Substitutions in an antibody Fv against NrdH-redoxin

The target is NrdH-redoxin from Jeotgalibacillus: MQKVVLYTQPQCPPCEIVKKFFRAHEIQFEEINIKNDVESRQFMIDQLASYSTPTVLINDAEVVRGFNLEELAGKLNIVCE

The starting Fv, numbered sequentially along each chain: VH: EVQLVESGGGLVQPGGSLRLSCAASGFSLKNQDMHWVRQAPGKGLEWVGWIDTYDGETDYADSVKGRFTISADTSKNTAYLQMNSLRAEDTAVYYCARLLLGLDYWGQGTLVTVSS VL: DIQMTQSPSSLSASVGDRVTITCRASQDIFGVLAWYQQKPGKAPKLLIYSASSLQSGVPSRFSGSGSGTDFTLTISSLQPEDFATYYCQQHSIKTGTFGQGTKVEIK

Structure prediction before any mutation:
Amino acid sequence: MQKVVLYTQPQCPPCEIVKKFFRAHEIQFEEINIKNDVESRQFMIDQLASYSTPTVLINDAEVVRGFNLEELAGKLNIVCE
Amino acid sequence: EVQLVESGGGLVQPGGSLRLSCAASGFSLKNQDMHWVRQAPGKGLEWVGWIDTYDGETDYADSVKGRFTISADTSKNTAYLQMNSLRAEDTAVYYCARLLLGLDYWGQGTLVTVSS
Amino acid sequence: DIQMTQSPSSLSASVGDRVTITCRASQDIFGVLAWYQQKPGKAPKLLIYSASSLQSGVPSRFSGSGSGTDFTLTISSLQPEDFATYYCQQHSIKTGTFGQGTKVEIK
């Protein structure tokens, strides 16, 4: 069972595309909206070294920074059929 | 094998209505972003609209907004395009397509001709 | 609505030529851009997604680049089967707007 956390903010069209991608592949994920969550924003910046949304954390280890569906598919082992 | 098959096209008079079907096989329409795209004879591709079957959200091109309605019945694995108040400029081949990374699977298209 | 402007509308080229086709969006589309190939009487075929990612089964002579509002499709060495019409499409901001198309013809 993989753990997937998606960092988002309001008015983020690429974030919506990532959510649609996850749902189409039945990827369970936690969404963290950073606008009113200072701790999560700081964690994203300091620990994940990411300064923009979308940011995806996989199994508390691998980070996909920015909009990159190819990298997400690869790291989540998604086979598109 | 993934397939999309459109049906329901034909000849219709201006002001008439027509419903197109898009039957999917080889994958489930659950949690899919399904699009309708049309192409008038000798012309380019024109996006018509989409439905996200996860929550039923839809959106439409300005040229068809208020006249066309997209829906889906996931129990029949079929999406629909209801076209009302048809005009001559709606004459086109209508495609349905699945959006995943891009529009990766397309049907063969069905021709709608709007003419007196 | 976002406007997508392709250039050129048509071009003539020989087998082996390097071909570039451009697409400009009227506003930032965040790299959410796809390229399609269409041959007469056929449905379009996805070539490139997310501006630069190659769809499975598409030859590596096809490549995409760009960001913001300016995007390019390149065919590094044109083959006989590449004579077709090419379309860009954005699907970032609730709509799925296509460019007007670029017809690539044999010289």
């Amino acid at each position: 069972m993989q753990k997937v956390v998606l960092y988002t903010q309001p008015q983020c069209p690429p974030c919506e595309i990532v959510k649609k991608f996850f749902r189409a592949h039945e990827i369970q994920f936690e969404e963290i909206n950073i606008k009113n969550d200072v701790e999560s924003r700081q964690f994203m910046i300091d620990q994940l070294a990411s300064y923009s949304t979308p940011t995806v954390l996989i199994n508390d280890a691998e980070v996909v920074r920015g909009f990159n569906l190819e990298e997400l598919a690869g790291k989540l082992n998604i086979v598109c059929e | 094998e993934v397939q999309l098959v459109e049906s329901g096209g034909g000849l219709v008079q201006p002001g008439g209505s027509l419903r197109l079907s898009c039957a999917a096989s080889g994958f489930s329409l659950k949690n899919q972003d399904m699009h309708w795209v049309r192409q008038a004879p000798g012309k380019g591709l024109e996006w018509v609209g989409w439905i996200d079957t996860y929550d039923g959200e839809t959106d439409y091109a300005d040229s068809v907004k208020g006249r066309f309605t997209i829906s889906a019945d996931t129990s029949k694995n079929t999406a629909y395009l209801q076209m009302n108040s048809l005009r001559a400029e709606d004459t086109a081949v209508y495609y349905c397509a699945r959006l995943l990374l891009g529009l990766d699977y397309w049907g063969q298209g069905t021709l709608v001709t709007v003419s007196s | 609505d976002i406007q997508m402007t392709q250039s050129p509308s048509s071009l003539s080229a020989s087998v082996g030529d390097r071909v570039t086709i451009t697409c400009r969006a009227s506003q930032d589309i965040f790299g959410v851009l796809a390229w399609y190939q269409q041959k007469p009487g056929k449905a379009p075929k996805l070539l490139i997604y997310s501006a630069s990612s190659l769809q499975s089964g598409v030859p590596s002579r096809f490549s995409g680049s760009g960001s913001g509002t300016d995007f390019t499709l390149t065919i590094s060495s044109l083959q006989p089967e590449d004579f077709a019409t090419y379309y860009c499409q954005q699907h970032s901001i609730k709509t799925g707007t296509f460019g007007q198309g670029t017809k690539v013809e044999i010289k």

All structures and binding effects described here are computed, not measured.

1. The first variant makes VH Y54K in CDR-H2, where the tyrosine rests against Arg23 of the target. The substitution is predicted to diminish affinity sharply, and the modelled Fv no longer settles into a reliable pose. A likely reason is that an aromatic ring makes a good partner for arginine, whereas lysine sets one positive charge beside another. The starting Fv remains the working design.

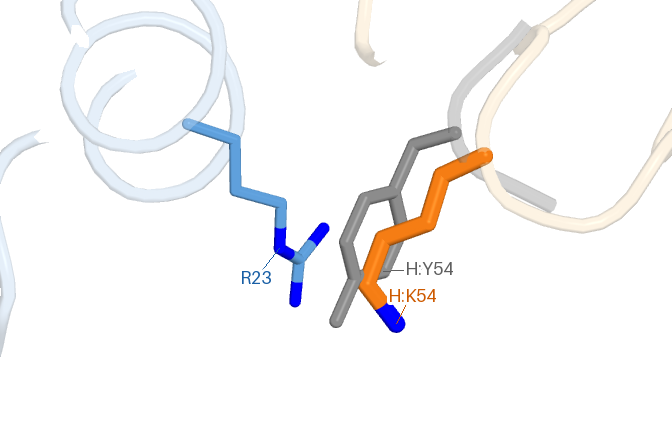
VH Y54K beside target Arg23, with the old side chain in gray, the new one in orange and the target in blue. Each close-up shows one of several predicted models, with close polar atoms joined by dashes; some don't hold up in repeat predictions, and the text doesn't count them.

2. VH R98E replaces a CDR-H3 arginine that hydrogen-bonds to the backbone of target Glu81. Applied to the working design, it yields a much looser predicted binder. The glutamate makes no lasting contact, and VH Leu100 loses target His25, although VH Asp52 gains a salt bridge to target Lys20. Reversing this charge near an acidic target residue may unsettle the loop, and the arginine stays.

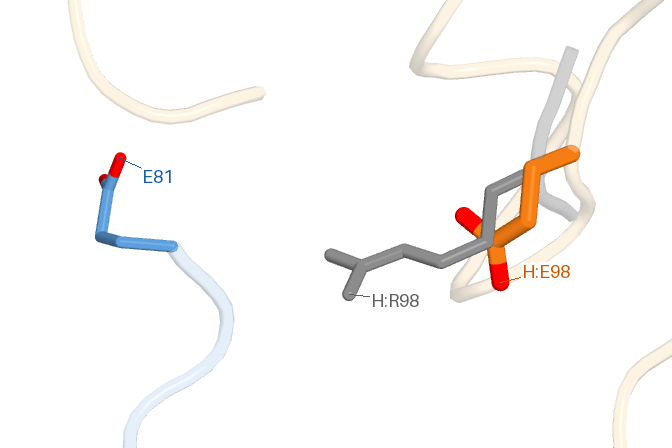
VH R98E with target Glu81.

3. VH D52N + VL V32T alters an aspartate that grazes target Lys20 and a valine that lies against target Ile17 and Phe67. With this pair, the modelled association deteriorates greatly, and neither is kept. No dependable pose emerges, so the cause is uncertain. The variant removes a charge suited to lysine and brings a hydroxyl to a nonpolar patch, and either could be costly.

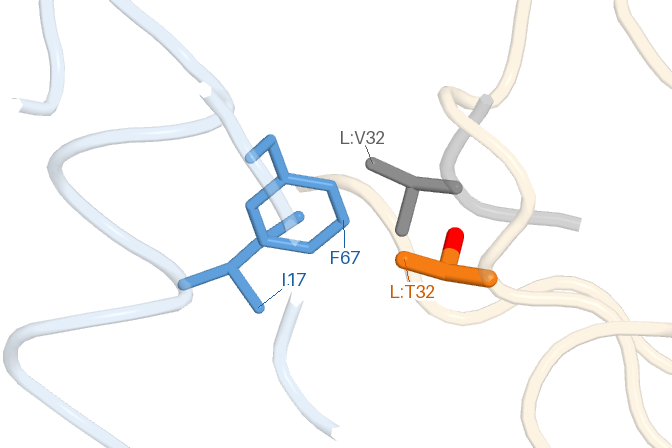
VL V32T with target Ile17 and Phe67.

4. VH Y54S + VL V32I changes the tyrosine on target Arg23 and the valine on target Ile17 and Phe67. The pair is predicted to diminish affinity and is set aside. Isoleucine keeps the valine's contacts and also reaches target Pro13 and Pro14, but serine loses hold of Arg23. The missing ring is the likelier cause, though this variant does not separate the two effects.

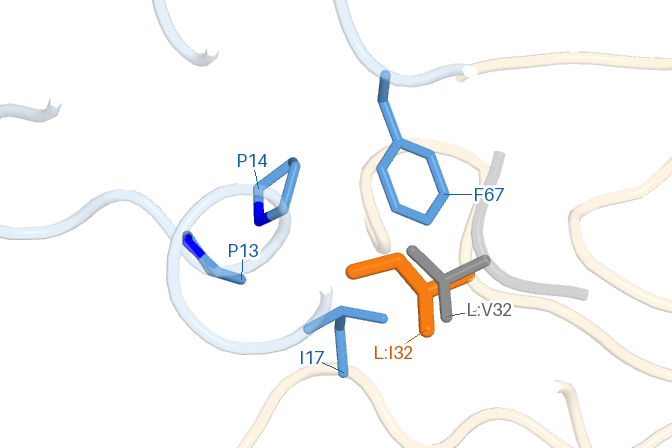
VL V32I with target Pro13, Pro14, Ile17 and Phe67.

5. VL F30W enlarges the CDR-L1 ring that covers target Pro13 and Pro14. It yields a binder computed to be about equivalent to the working design, so phenylalanine stays. Tryptophan covers the same prolines, which suggests that the smaller ring is enough. Elsewhere VH Asp52 forms a salt bridge with target Lys20 and VL Tyr49 meets target Glu70, without evident net benefit.

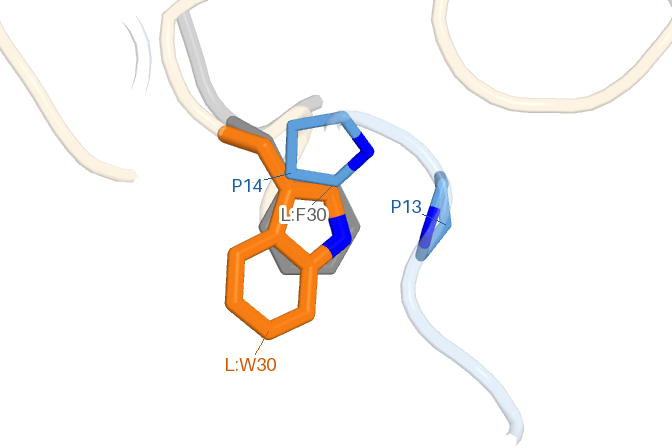
VL F30W with target Pro13 and Pro14.

6. VL S92I replaces a CDR-L3 serine that only brushes target Pro13. With this substitution, the predicted association deteriorates markedly, and serine is retained. Yet the isoleucine sits against target Pro13 and Pro14, and VH Asp52 gains a salt bridge to target Arg23. These contacts do not explain the loss, a reminder that touching more of the target need not help.

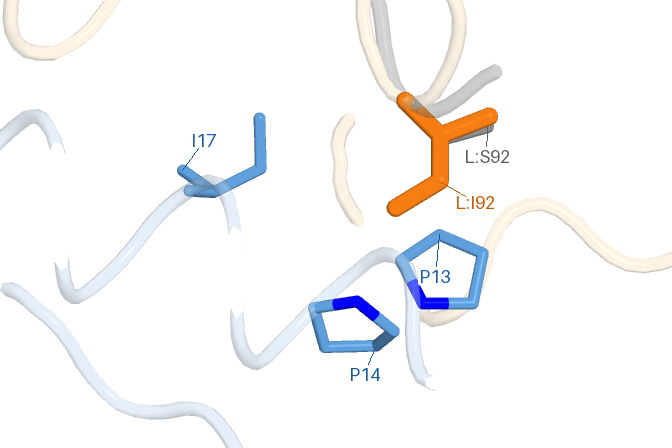
VL S92I with target Pro13, Pro14 and Ile17.

7. VH L100D puts an acid in place of the CDR-H3 leucine that leans on target His25. It is predicted to enhance affinity, and this variant becomes the working design. Aspartate stays against His25 and adds a hydrogen bond to it, while VL Tyr49 comes to rest on target Glu70. The gain plausibly arises because a histidine ring can donate a hydrogen bond, which a carboxylate can accept and a leucine side chain cannot.

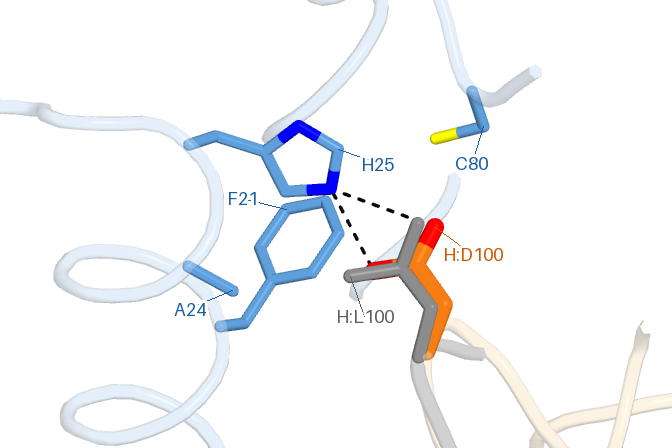
VH L100D with target Phe21, Ala24, His25 and Cys80.

8. VL V32D + VL S53M replaces the valine on target Ile17 and Phe67, along with a CDR-L2 serine that hydrogen-bonds to target Glu70. The pair yields a far looser binder in the prediction and is dropped. The Fv cannot be placed with confidence. Burying a charge against nonpolar residues is generally expensive, and methionine lacks the serine's hydroxyl, so both substitutions may contribute.

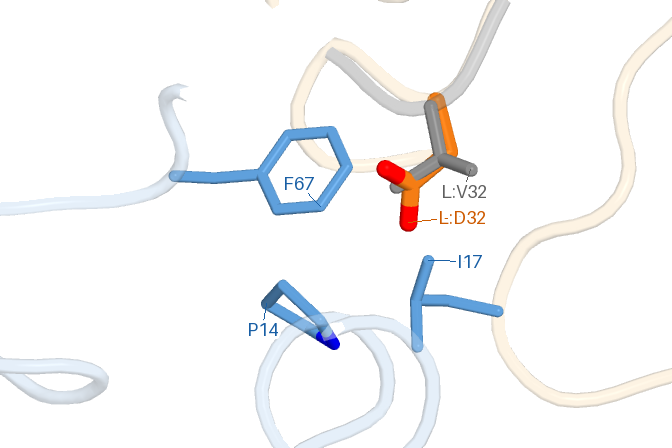
VL V32D laid onto the earlier design's pose, with target Pro14, Ile17 and Phe67.

9. VL F30Y adds a hydroxyl to the ring lying on target Pro13 and Pro14. With it, the computed association holds about level, and the working design is unchanged. Tyrosine meets the same prolines as phenylalanine and tryptophan do. Proline rings stack well on aromatic faces, and any of these three seems to supply a suitable one.

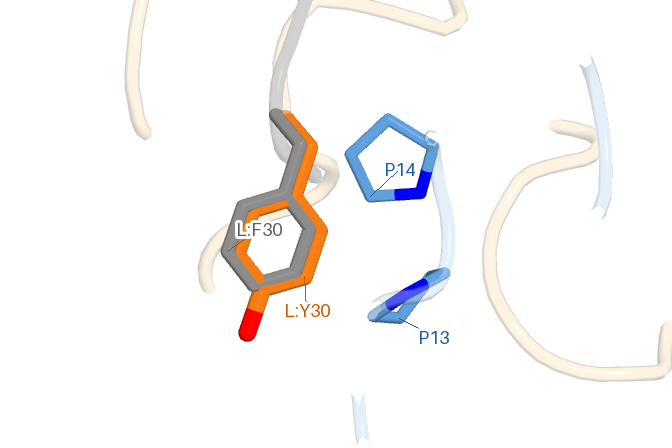
VL F30Y with target Pro13 and Pro14.

10. VH Q32M + VL V32I changes a CDR-H1 glutamine that scarcely reaches target Ala24, and again the valine on target Ile17 and Phe67. The pair is predicted to enhance affinity, and both join VH L100D in the working design. Methionine settles onto Ala24, while isoleucine extends the valine's contacts to target Pro13 and Pro14. Fuller nonpolar packing probably accounts for the gain, but neither substitution can be credited alone.

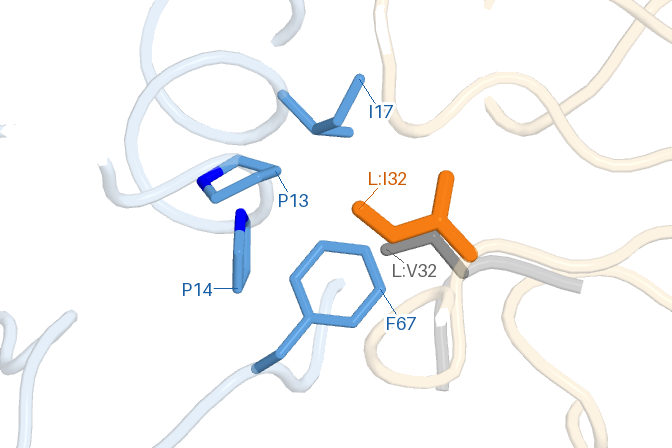
VL V32I among target Pro13, Pro14, Ile17 and Phe67.

11. VL Y49T shortens a framework tyrosine that now lies against target Glu70. It yields a much looser modelled binder and is not adopted. Threonine has no stable contact with the target. In addition, VL Ile32 loses target Pro13, VL Ser53 no longer nestles against Glu70, and VH Arg98 loses its hydrogen bond to target Glu81. The ring may help to seat the wider interface.

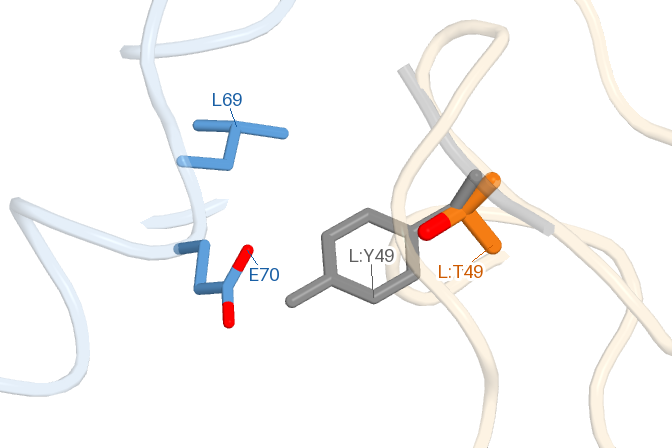
VL Y49T with target Leu69 and Glu70.

12. VL Y49V swaps the same tyrosine on target Glu70 for a small nonpolar residue. With valine, the predicted association also deteriorates steeply, so tyrosine stays. Valine fails to engage the target, but this time the other contacts survive. Since polar and nonpolar replacements fare alike, the shared problem appears to be the loss of the ring's reach and surface.

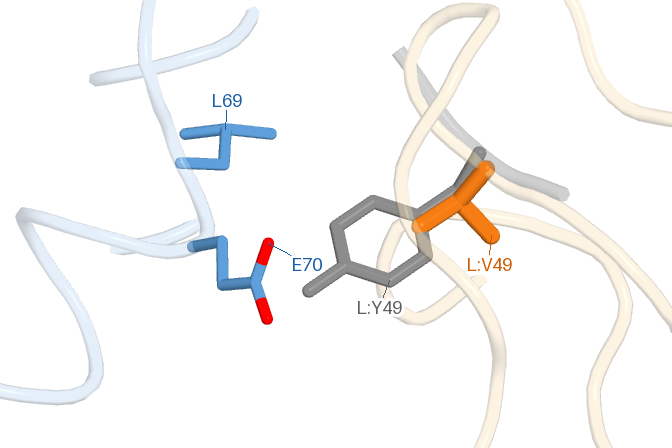
VL Y49V with target Leu69 and Glu70.

13. VL Y49A + VL S53T alters both the tyrosine and the serine that meet target Glu70. The combination is predicted to diminish affinity greatly and is discarded. Threonine preserves the serine's hydrogen bond and packing, whereas alanine falls short of the target. Given the two preceding variants, removal of the tyrosine is the probable cause.

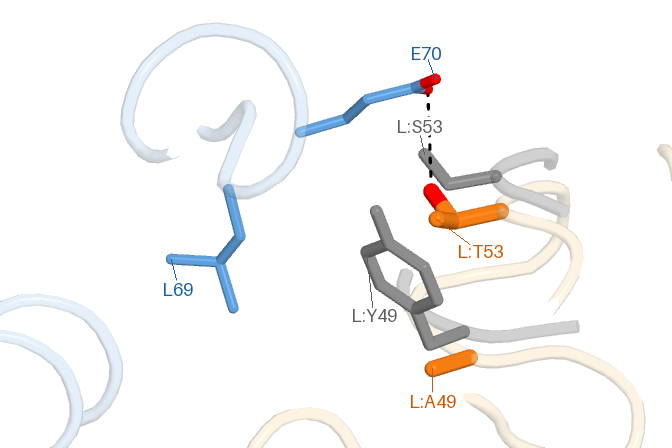
VL Y49A + VL S53T with target Leu69 and Glu70.

14. VH R98T + VL I32W replaces the arginine bonded to the backbone of target Glu81 and the isoleucine amid target Pro13, Pro14, Ile17 and Phe67. The result is a far looser predicted binder, and the working design stands. There is no trustworthy pose to inspect. Tryptophan may be too bulky for this site, and removing the arginine may add to the damage.

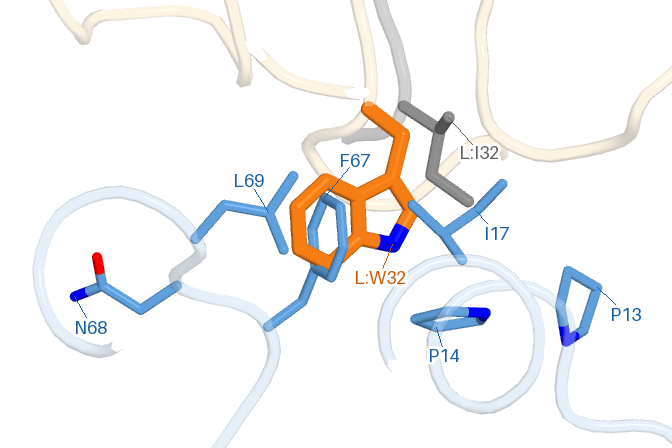
VL I32W laid onto the earlier design's pose, with target Pro13, Pro14, Ile17, Phe67, Asn68 and Leu69.

15. VH M32I exchanges the methionine on target Ala24 for a branched side chain. With this substitution, the modelled association holds, and methionine is kept. Isoleucine rests on Ala24 too, suggesting that the alanine's methyl group accepts nonpolar partners of more than one shape.

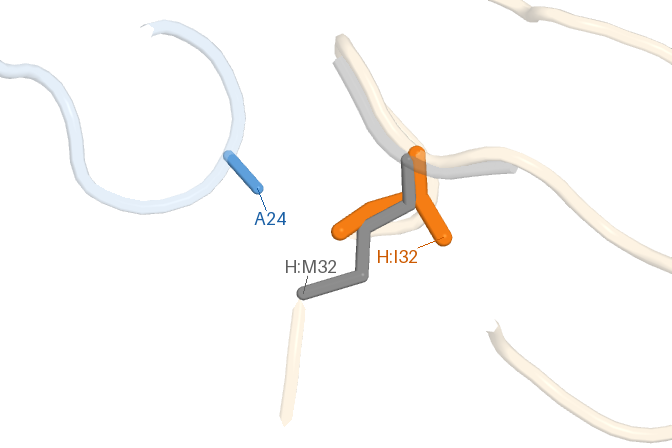
VH M32I with target Ala24.

16. VL I32T places a smaller, polar residue where isoleucine touches target Pro13, Pro14, Ile17 and Phe67. It is computed to diminish affinity severely, so isoleucine remains. Threonine retains only Phe67, and VH Arg98 loses its bond to target Glu81. Made alone, this substitution is the clearest sign that the patch needs a nonpolar side chain large enough to cover it.

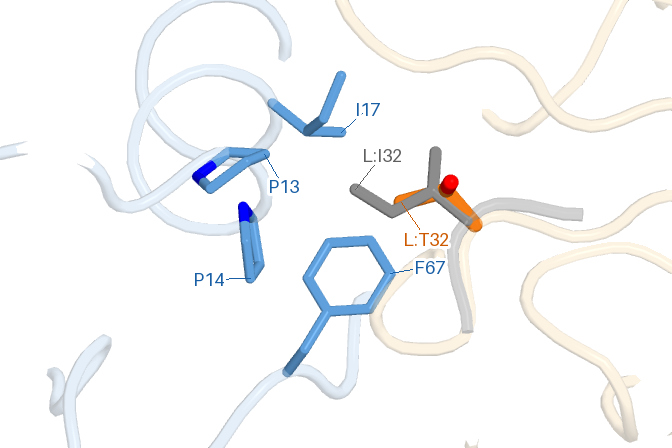
VL I32T with target Pro13, Pro14, Ile17 and Phe67.

17. VH Y105D replaces the CDR-H3 tyrosine that lies along target Glu81. It yields a binder predicted to roughly match the working design and is not carried forward. Aspartate hardly reaches Glu81, and the VH Arg98 hydrogen bond to that residue disappears. These contacts with the very end of the target chain may be worth little, so the cost of VH R98E probably involves more than that bond.

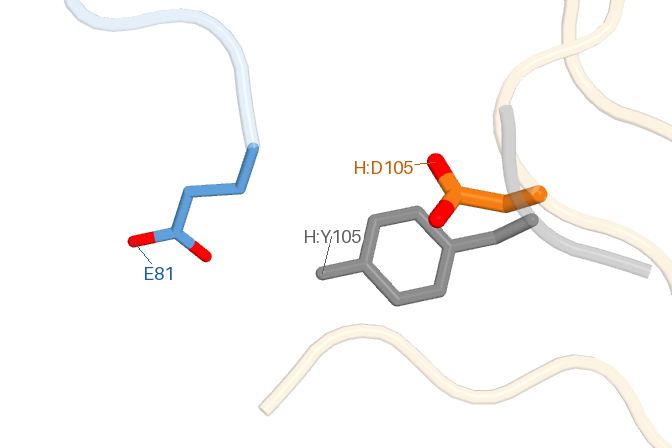
VH Y105D with target Glu81.

18. VH Y54R + VH D104R changes the tyrosine on target Arg23 and a CDR-H3 aspartate in glancing contact with target Glu81. With both arginines, the predicted association deteriorates strongly, and neither is kept. VH Arg54 still touches Arg23 but brings like charges together. VH Arg104 meets target Cys80, and VH Arg98 loses its bond to Glu81. Repulsion at Arg23 would agree with VH Y54K, although the second substitution may share the blame.

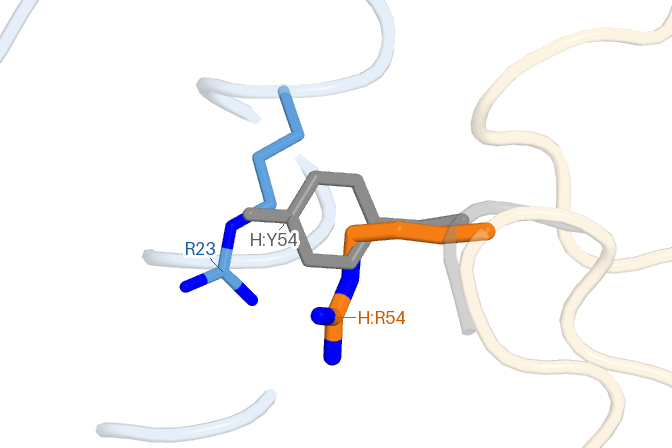
VH Y54R with target Arg23.

The best design overall carries VH Q32M + VH L100D + VL V32I. It is predicted to bind far better than the starting Fv, and its interface is modelled with confidence.

The final sequence: VH: EVQLVESGGGLVQPGGSLRLSCAASGFSLKNMDMHWVRQAPGKGLEWVGWIDTYDGETDYADSVKGRFTISADTSKNTAYLQMNSLRAEDTAVYYCARLDLGLDYWGQGTLVTVSS VL: DIQMTQSPSSLSASVGDRVTITCRASQDIFGILAWYQQKPGKAPKLLIYSASSLQSGVPSRFSGSGSGTDFTLTISSLQPEDFATYYCQQHSIKTGTFGQGTKVEIK

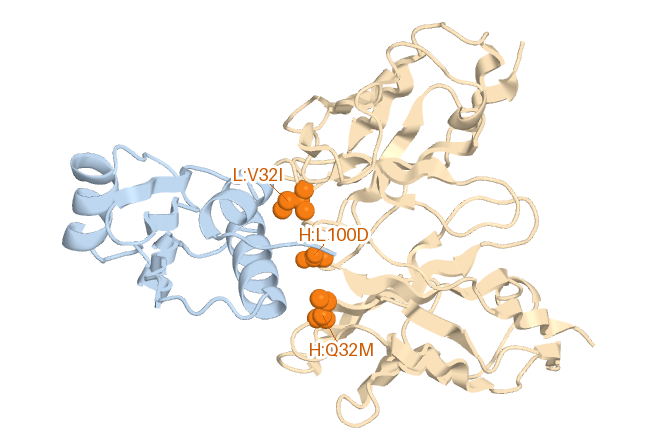
The whole final complex, with the target in pale blue, the binder in pale orange and the side chains that differ from the start as orange spheres.

On the VL side, the predictions favor a medium-sized aliphatic residue at position 32, with isoleucine covering target Pro13, Pro14, Ile17 and Phe67. Variants with a polar, charged or very bulky residue there all fare poorly. VL 30 accepts phenylalanine, tyrosine or tryptophan over the prolines, while isoleucine at VL 92 is best avoided. At target Glu70, the predictions favor keeping the framework ring of VL Tyr49, accompanied by a hydrogen-bonding hydroxyl at VL 53.

On the VH side, they favor aspartate at position 100 to pair with target His25, and tyrosine over a positive or small residue at position 54 against target Arg23. Methionine and isoleucine serve about equally at VH 32 on target Ala24. Arginine is preferred to an acid at VH 98, whereas VH 105 tolerates aspartate. The final model also sets VH Asp33 and Asp52 in salt bridges with target Lys20, VH Asn31 against target Arg23, and VH Leu101 against target Phe21, Leu69 and Cys80, though no variant tests any of these positions alone.